The target was a YwqJ-like deaminase from an unclassified Streptomyces, possibly a single domain of it.

Target sequence: MNPRAKVYPRLPPTVGTLVFAGRSYSRPVIDYSRSPHLHPVLQELFDSLWSDKRVPHAGRCVEAALVSDRMWAMQEHWGDRRMDDFWVGEFFESAATTITVTRAGRVDDPAHGTYEPPCSSCTVMLDYFRIGAGPEPLR

Starting nanobody, numbered sequentially along the chain: QVQLQESGGGLVQAGGSLRLSCAASGNTSSINRMGWYRQAPGKEREFVAGIFDIIKRYADSVKGRFTISRDNAKNTVYLQMNSLKPEDTAVYYCAATLSGRVGIYWGQGTQVTVSS

Here is the predicted structure of the unmutated complex.
Amino acid sequence: MNPRAKVYPRLPPTVGTLVFAGRSYSRPVIDYSRSPHLHPVLQELFDSLWSDKRVPHAGRCVEAALVSDRMWAMQEHWGDRRMDDFWVGEFFESAATTITVTRAGRVDDPAHGTYEPPCSSCTVMLDYFRIGAGPEPLR
Amino acid sequence: QVQLQESGGGLVQAGGSLRLSCAASGNTSSINRMGWYRQAPGKEREFVAGIFDIIKRYADSVKGRFTISRDNAKNTVYLQMNSLKPEDTAVYYCAATLSGRVGIYWGQGTQVTVSS
């Protein structure tokens, strides 16, 4: 085995939905070996976590991808400047931002469509940026 | 309502040190983040340092020279400024956010002047 290769645990595929200012944005994650292109401010947050808060797949979950997508969209407001974490959190809060994640997979899988709570790393990210939990989907 | 009061500003020579304090009062139990911004004459207000739980963030221009810390029992955040340079001259503002509330709460600011 290549000793420099990262080993990521097998995790179920998920679909996440971010609601921002009443608009919905959805993203699947099927292959956790692929890291999304995280916005640098978000990547620095995950890099600053202590080991007891950091999971092996930190920054690779669908919540991180959704938040990063919105931060990239917000970046145009700052142009070339570094985004300000306080203002990013303000934008998310004022937009009543929520994220709900469900398991994806085969439709005949009993876990298909069930709620997936955030991991410890994403829990910190959501609290840091003042992003709420969305409603659990009805079964 | 949260009120923020800065202290510790003043005149210092280049290479010197200052310690800023920001005491929060009022409904402080929901404070999510505290931090420091600064504004030099003719410039935009810029982020300096922030603290959320154990996470500390710094502007690139101050890393290694400035240290943010927090005393939760006193609802007070500190900015230790070492190796001060004339370009650090600015009004320094304390900032806080509250969980579940929109808005950034600002102090009135404290002047820091670094002479050569």
């Amino acid at each position: 085995m290549n000793p420099r290769a990262k080993v990521y645990p097998r995790l179920p595929p998920t679909v996440g939905t971010l609601v921002f200012a009443g608009r919905s944005y959805s993203r699947p994650v099927i292959d956790y070996s692929r890291s999304p292109h995280l916005h640098p401010v978000l990547q620095e947050l995950f890099d600053s976590l202590w080991s007891d808060k950091r999971v092996p797949h930190a920054g690779r979950c669908v919540e991180a991808a959704l938040v990063s997508d919105r931060m990239w969209a917000m970046q145009e407001h700052w142009g070339d400047r570094r985004m300000d974490d306080f203002w990013v959190g303000e934008f998310f809060e004022s937009a009543a931002t929520t994220i709900t994640v469900t398991r994806a997979g085969r439709v005949d899988d009993p876990a298909h469509g069930t709620y997936e709570p955030p991991c410890s790393s994403c829990t910190v990210m959501l609290d840091y940026f003042r992003i709420g939990a969305g409603p659990e989907p009805l079964r | 309502q949260v009120q923020l009061q800065e202290s510790g500003g003043g005149l210092v020579q280049a290479g010197g040190s200052l310690r800023l304090s920001c005491a929060a009062s009022g409904n402080t139990s929901s404070i999510n983040r505290m931090g420091w911004y600064r504004q030099a004459p003719g410039k935009e207000r810029e982020f300096v340092a922030g603290i959320f739980d154990i996470i500390k963030r710094y502007a690139d221009s101050v890393k290694g020279r400035f240290t943010i810390s927090r005393d939760n029992a006193k609802n007070t955040v500190y900015l230790q400024m070492n190796s001060l340079k004339p370009e650090d001259t600015a009004v320094y503002y304390c900032a806080a956010t509250l969980s579940g509330r929109v808005g950034i709460y600002w102090g009135q600011g404290t002047q820091v002047t670094v002479s050569s």

Nothing was measured experimentally; every structure and every effect on binding is a computed prediction.

## Trial 1: position 103

The first replacement was G to N at position 103, in the binder's CDR3, where the glycine backbone hydrogen-bonded to target E90. Introducing it greatly lowered the predicted affinity. No reliable binding pose emerged, perhaps because this stretch needed glycine's small size or backbone freedom to approach E90.

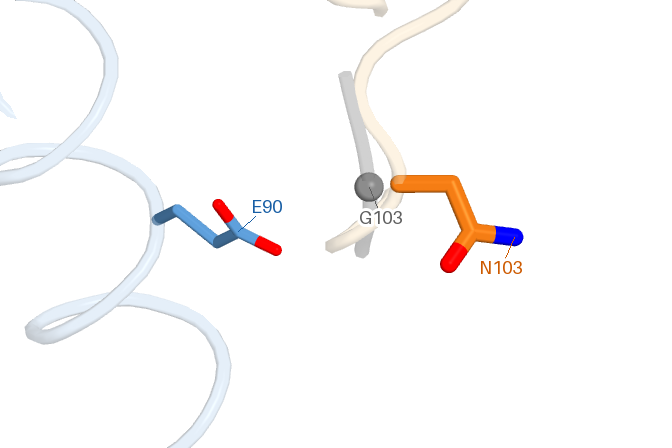
G to N at position 103 beside target E90, with the old residue gray, the new one orange and target residues blue. Each close-up shows one of several predicted models, with close polar atoms joined by dashes; a bond that most other predictions lack is treated as absent in the text.

## Trial 2: position 53

In CDR2, D to G at position 53 removed an aspartate that only grazed target K53. Predicted binding went up, and this variant became the running best. Glycine made no lasting contact itself, but binder N32 and T97 now rested against target R130, and binder I55 against target Y128. Binder R33 also lost its close approach to the like-charged R130. A more flexible loop may have let these residues settle.

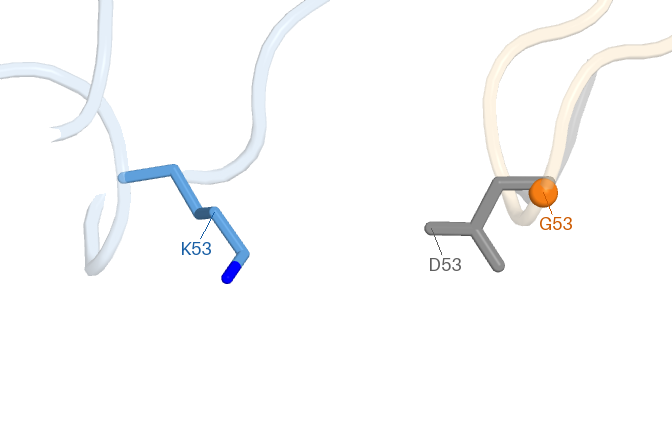
D to G at position 53, with target K53.

## Trial 3: position 55

The replacement I to T at position 55 altered a CDR2 side chain that lay against target L49 and Y128. It was a major setback for predicted binding. The variant had no dependable pose, suggesting that the smaller, more polar threonine could not substitute for isoleucine on this hydrophobic patch.

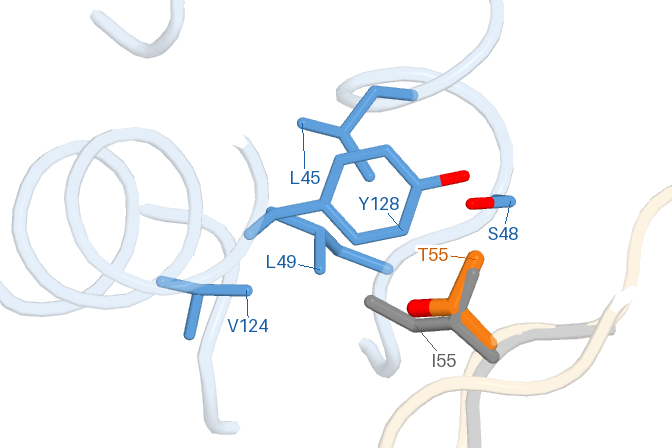
I to T at position 55, laid onto the earlier pose, with target L45, L49 and Y128.

## Trial 4: position 35

G to D at position 35 changed a CDR1 glycine in light contact with target F86. Introducing aspartate sharply reduced the predicted affinity. The binder could not be placed with confidence, probably because a carboxylate was costly to bury beside the aromatic ring.

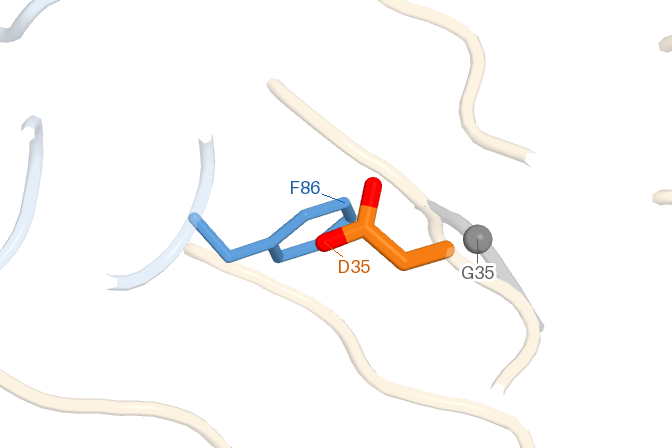
G to D at position 35, laid onto the earlier pose, with target F86.

## Trial 5: position 99

S to R at position 99 replaced a CDR3 serine that had no persistent contact with the target. Predicted binding rose, and the replacement joined G53 in the running best. The arginine formed a salt bridge with target D127, its length and positive charge apparently reaching a partner unavailable to serine.

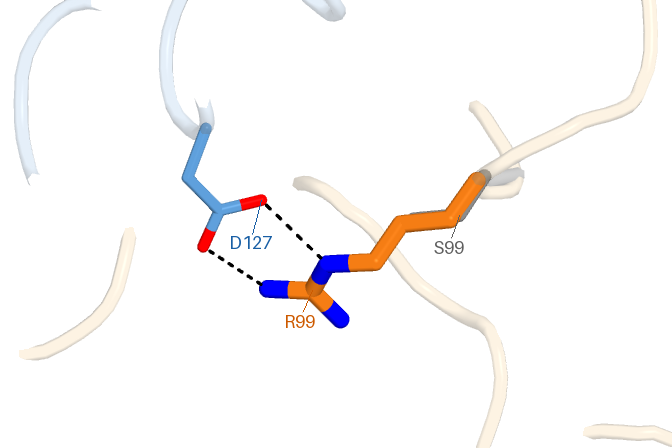
S to R at position 99, with target D127.

## Trial 6: position 95

A to I at position 95 enlarged a residue at the base of CDR3 that brushed target F86. This was a setback for predicted binding. Isoleucine packed against F86, while binder R57 lost its packing with target E44 and gained a hydrogen bond to target Y128. The branched side chain may have crowded F86, although the contacts did not establish this.

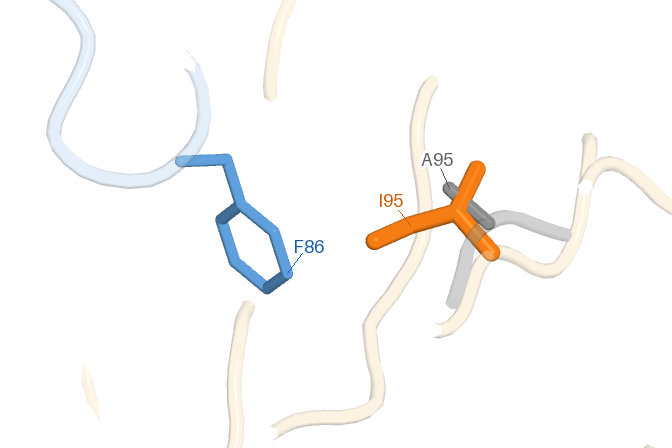
A to I at position 95, with target F86.

## Trial 7: position 55

Next came I to K at position 55, where the isoleucine now lay loosely among target L45, S48, L49, V124 and Y128. Introducing lysine greatly lowered the predicted affinity. As with threonine, no credible pose remained. Both results suggested that this largely nonpolar site needed a hydrophobic side chain, however light its contacts appeared.

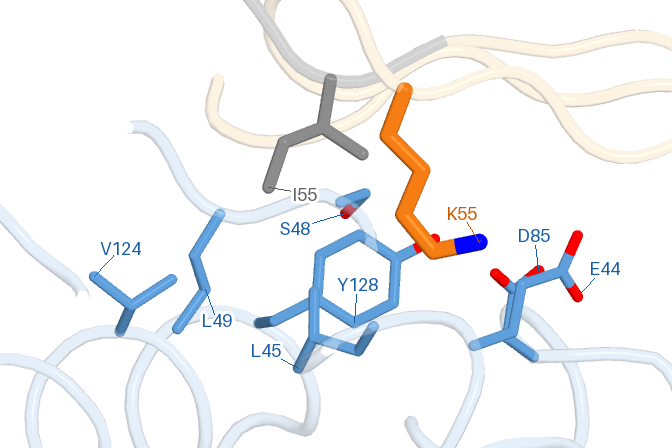
I to K at position 55, with target L45, S48, L49, V124 and Y128.

## Trial 8: position 56

K to P at position 56 concerned a CDR2 lysine that did not consistently engage the target. Predicted binding was flat, and the running best kept lysine. Proline likewise stayed clear, although binder I104 gained contacts with target E90 and binder R57 no longer lay close to target R82. The side chain at 56 seemed to contribute little.

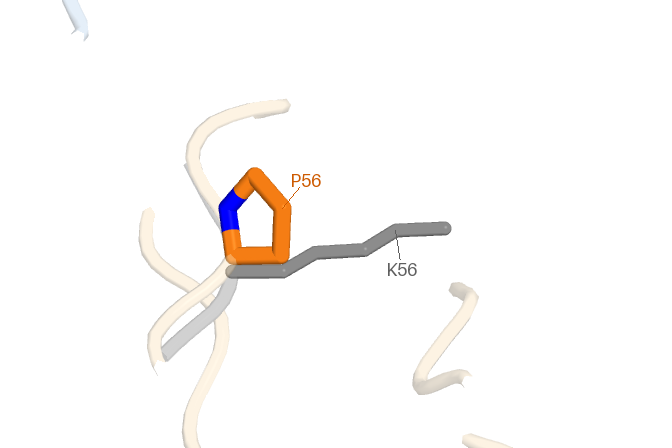
K to P at position 56, with no target residue near enough to draw.

## Trial 9: position 35

G to P at position 35 again replaced the glycine that grazed target F86. Proline was a severe setback for predicted binding. It pressed against F86, but the pose shifted: binder N32 lost its hydrogen bond to the target D127 backbone, and binder R33 lost its hydrogen bond and packing with target Y128. The rigid ring probably distorted the strand supporting these residues.

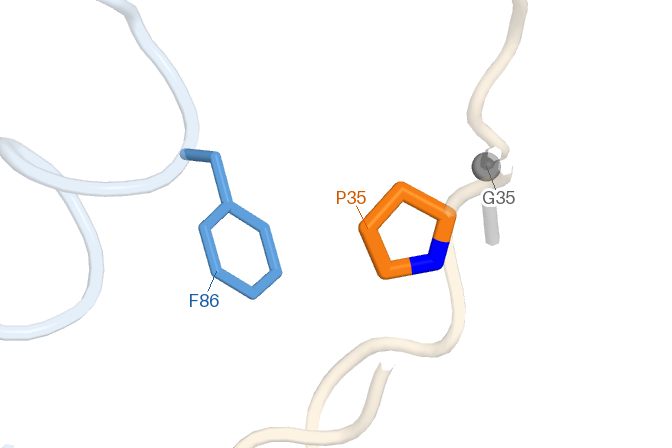
G to P at position 35, with target F86.

## Trial 10: position 100

G to R at position 100 altered a CDR3 glycine in marginal contact with target E93. The predicted affinity held steady, and the running best was unchanged. Arginine also merely skimmed E93, forming no salt bridge, while binder R57 and I104 added contacts with target Y128 and E90, respectively. A nearby opposite charge was apparently not enough.

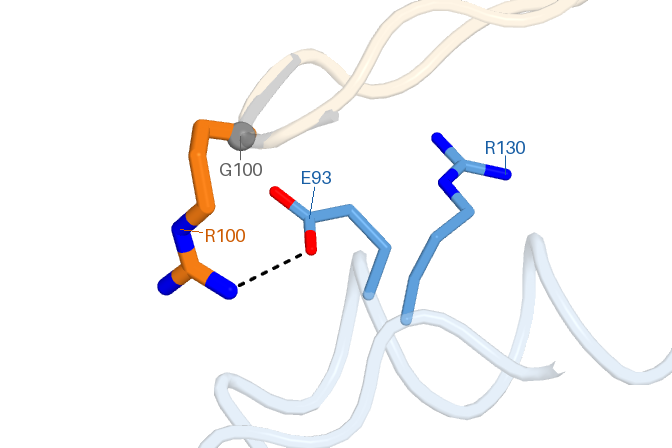
G to R at position 100, with target E93 and R130.

## Trial 11: position 33

In CDR1, R to I at position 33 removed an arginine that lay against target D85, F86 and Y128 and hydrogen-bonded to Y128. Predicted binding stayed level, so arginine was retained. Isoleucine preserved the packing with F86 and Y128, and binder N32 moved its hydrogen bond from the target D127 backbone to that of Y128. Nonpolar bulk here seemed more important than charge.

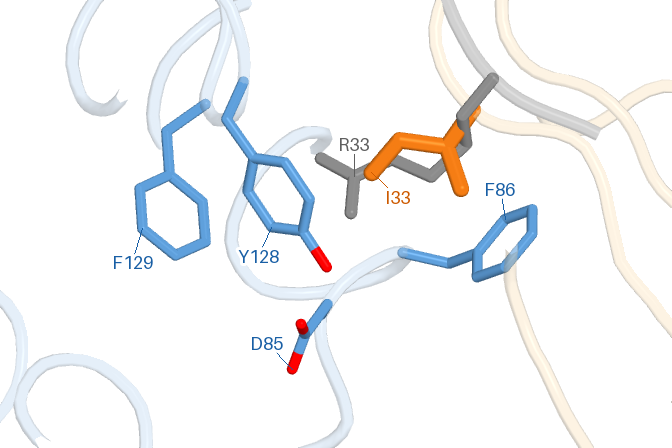
R to I at position 33, with target D85, F86 and Y128.

## Trial 12: position 35

G to A at position 35 added a methyl group where glycine had lightly met target F86. The change was neutral for predicted binding and was not carried forward. Alanine packed against F86 and binder R33 gained a salt bridge with target D85, but binder F47 and I54 lost their packing with target F86 and W50, respectively. The site appeared to tolerate a methyl group, though not aspartate's charge or proline's ring.

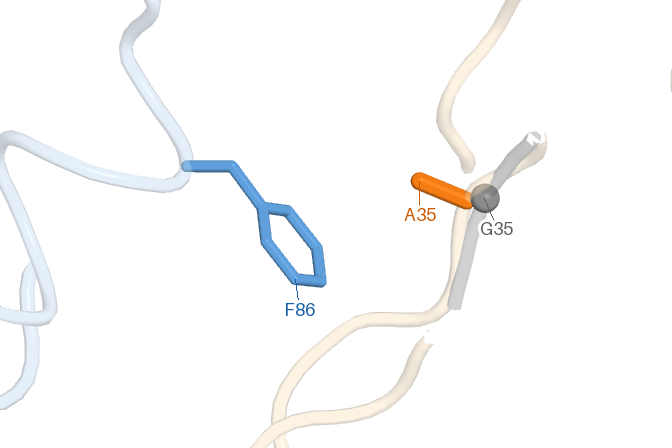
G to A at position 35, with target F86.

## Trial 13: position 97

T to V at position 97 changed a CDR3 threonine resting against target F86 and R130. Introducing valine left the predicted affinity about the same, and the running best stood. Valine kept both contacts, with small rearrangements elsewhere, suggesting that the shared branched shape mattered more than the hydroxyl.

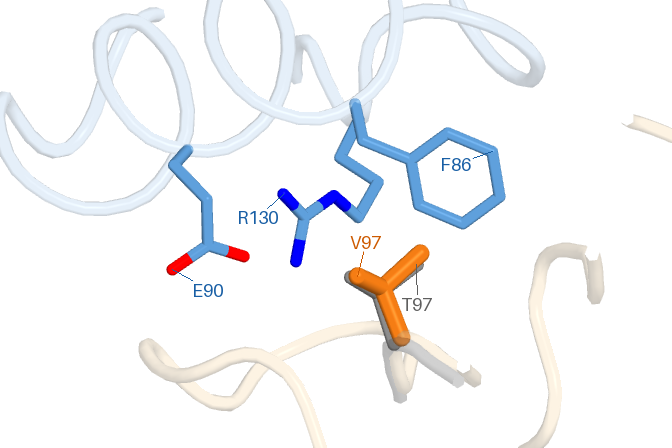
T to V at position 97, with target F86, E90 and R130.

## Trial 14: position 98

L to E at position 98 replaced a CDR3 leucine that only brushed target R130. Predicted binding went down. The new residue hydrogen-bonded to R130 through its backbone but formed no salt bridge, and binder N32 lost its contacts with target D127 and R130. That loss may have outweighed the new bond.

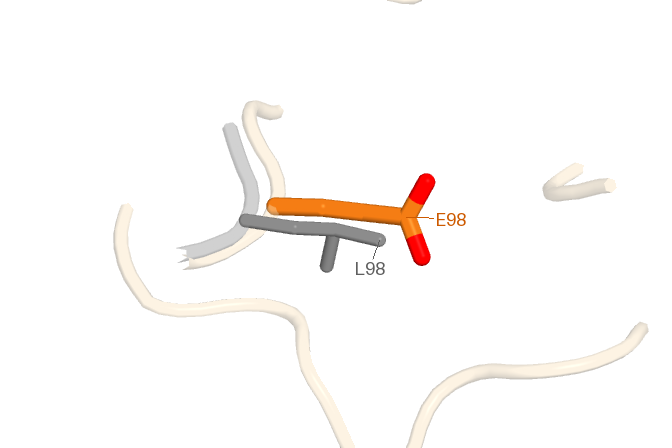
L to E at position 98, with no target residue near enough to draw.

## Trial 15: position 100

G to H at position 100 again altered the glycine at the fringe of target E93. It was a neutral change for predicted binding, and glycine stayed. Histidine, like arginine, made only glancing contact with E93, so this position probably faced mostly solvent.

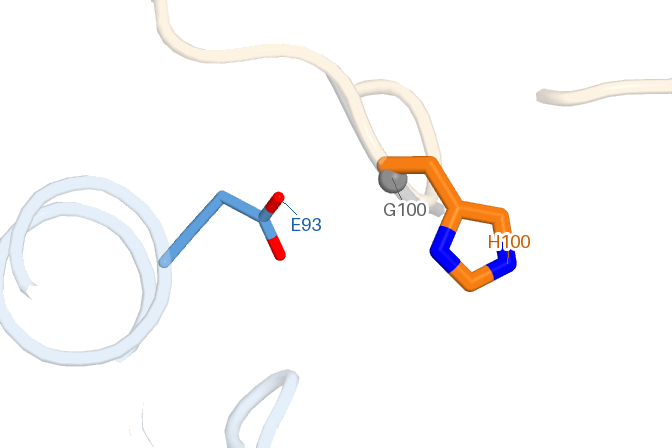
G to H at position 100, with target E93.

## Trial 16: position 33

R to G at position 33 removed the side chain that met target D85, F86 and Y128. Introducing glycine lowered the predicted affinity. Only a faint contact with F86 remained, while binder F52 traded its packing with target D127 for F86. Since isoleucine had been tolerated, lost bulk was the likelier cause than lost charge.

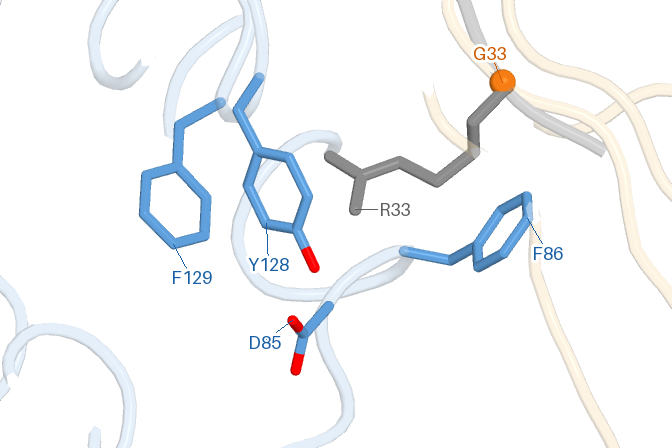
R to G at position 33, with target D85, F86 and Y128.

## Trial 17: position 32

N to D at position 32 changed a CDR1 asparagine that hydrogen-bonded to the target D127 backbone and lay against target R130. Predicted binding fell. Aspartate formed a salt bridge with R130 but lost the backbone bond, and binder T97 exchanged packing with R130 for a hydrogen bond. Losing the amide donor, and placing a negative charge near D127, may have cost more than the bridge returned.

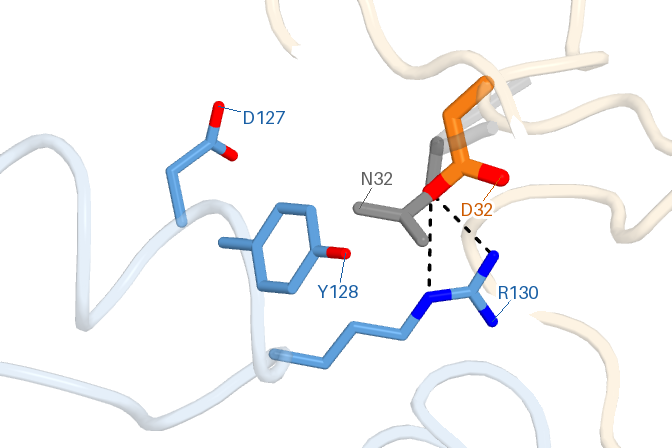
N to D at position 32, with target D127, Y128 and R130.

## What the predictions favored

The best design was that of trial 5, carrying D to G at position 53 and S to R at position 99. Its predicted binding was far better than that of the start, although its interface was modelled with only moderate confidence.

Final sequence: QVQLQESGGGLVQAGGSLRLSCAASGNTSSINRMGWYRQAPGKEREFVAGIFGIIKRYADSVKGRFTISRDNAKNTVYLQMNSLKPEDTAVYYCAATLRGRVGIYWGQGTQVTVSS

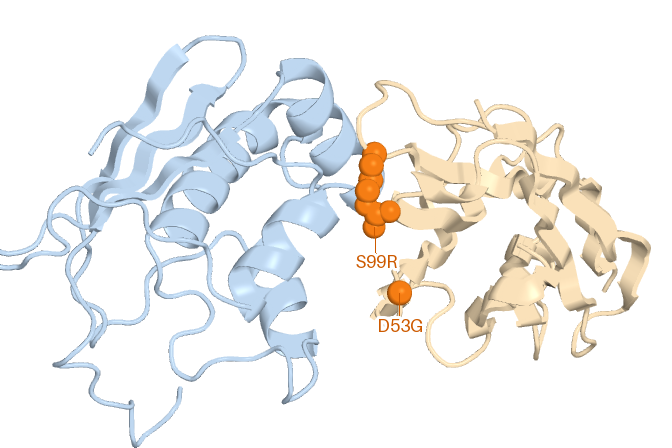
The final complex, with the target pale blue, the binder pale orange and the changed residues as orange spheres.

The modelled interface centred on target F86 and Y128, contacted between them by binder R33, Y37, F47, F52 and T97. Binder I54 and I104 met target W50 and W87, respectively, and binder R57 formed a salt bridge with target E44. Of these, only 33 and 97 were varied, and the predictions favored bulk at 33 while accepting either threonine or valine at 97.

Elsewhere in the binder, they favored glycine at 53 and 103, isoleucine at 55, small residues at 35 and 95, asparagine at 32, and arginine at 99 to pair with target D127. Positions 56 and 100 tolerated the replacements tried. The predictions argued against polar or charged residues at 55, aspartate or proline at 35, and acids at 32 or 98, despite the nearby positive charge of target R130.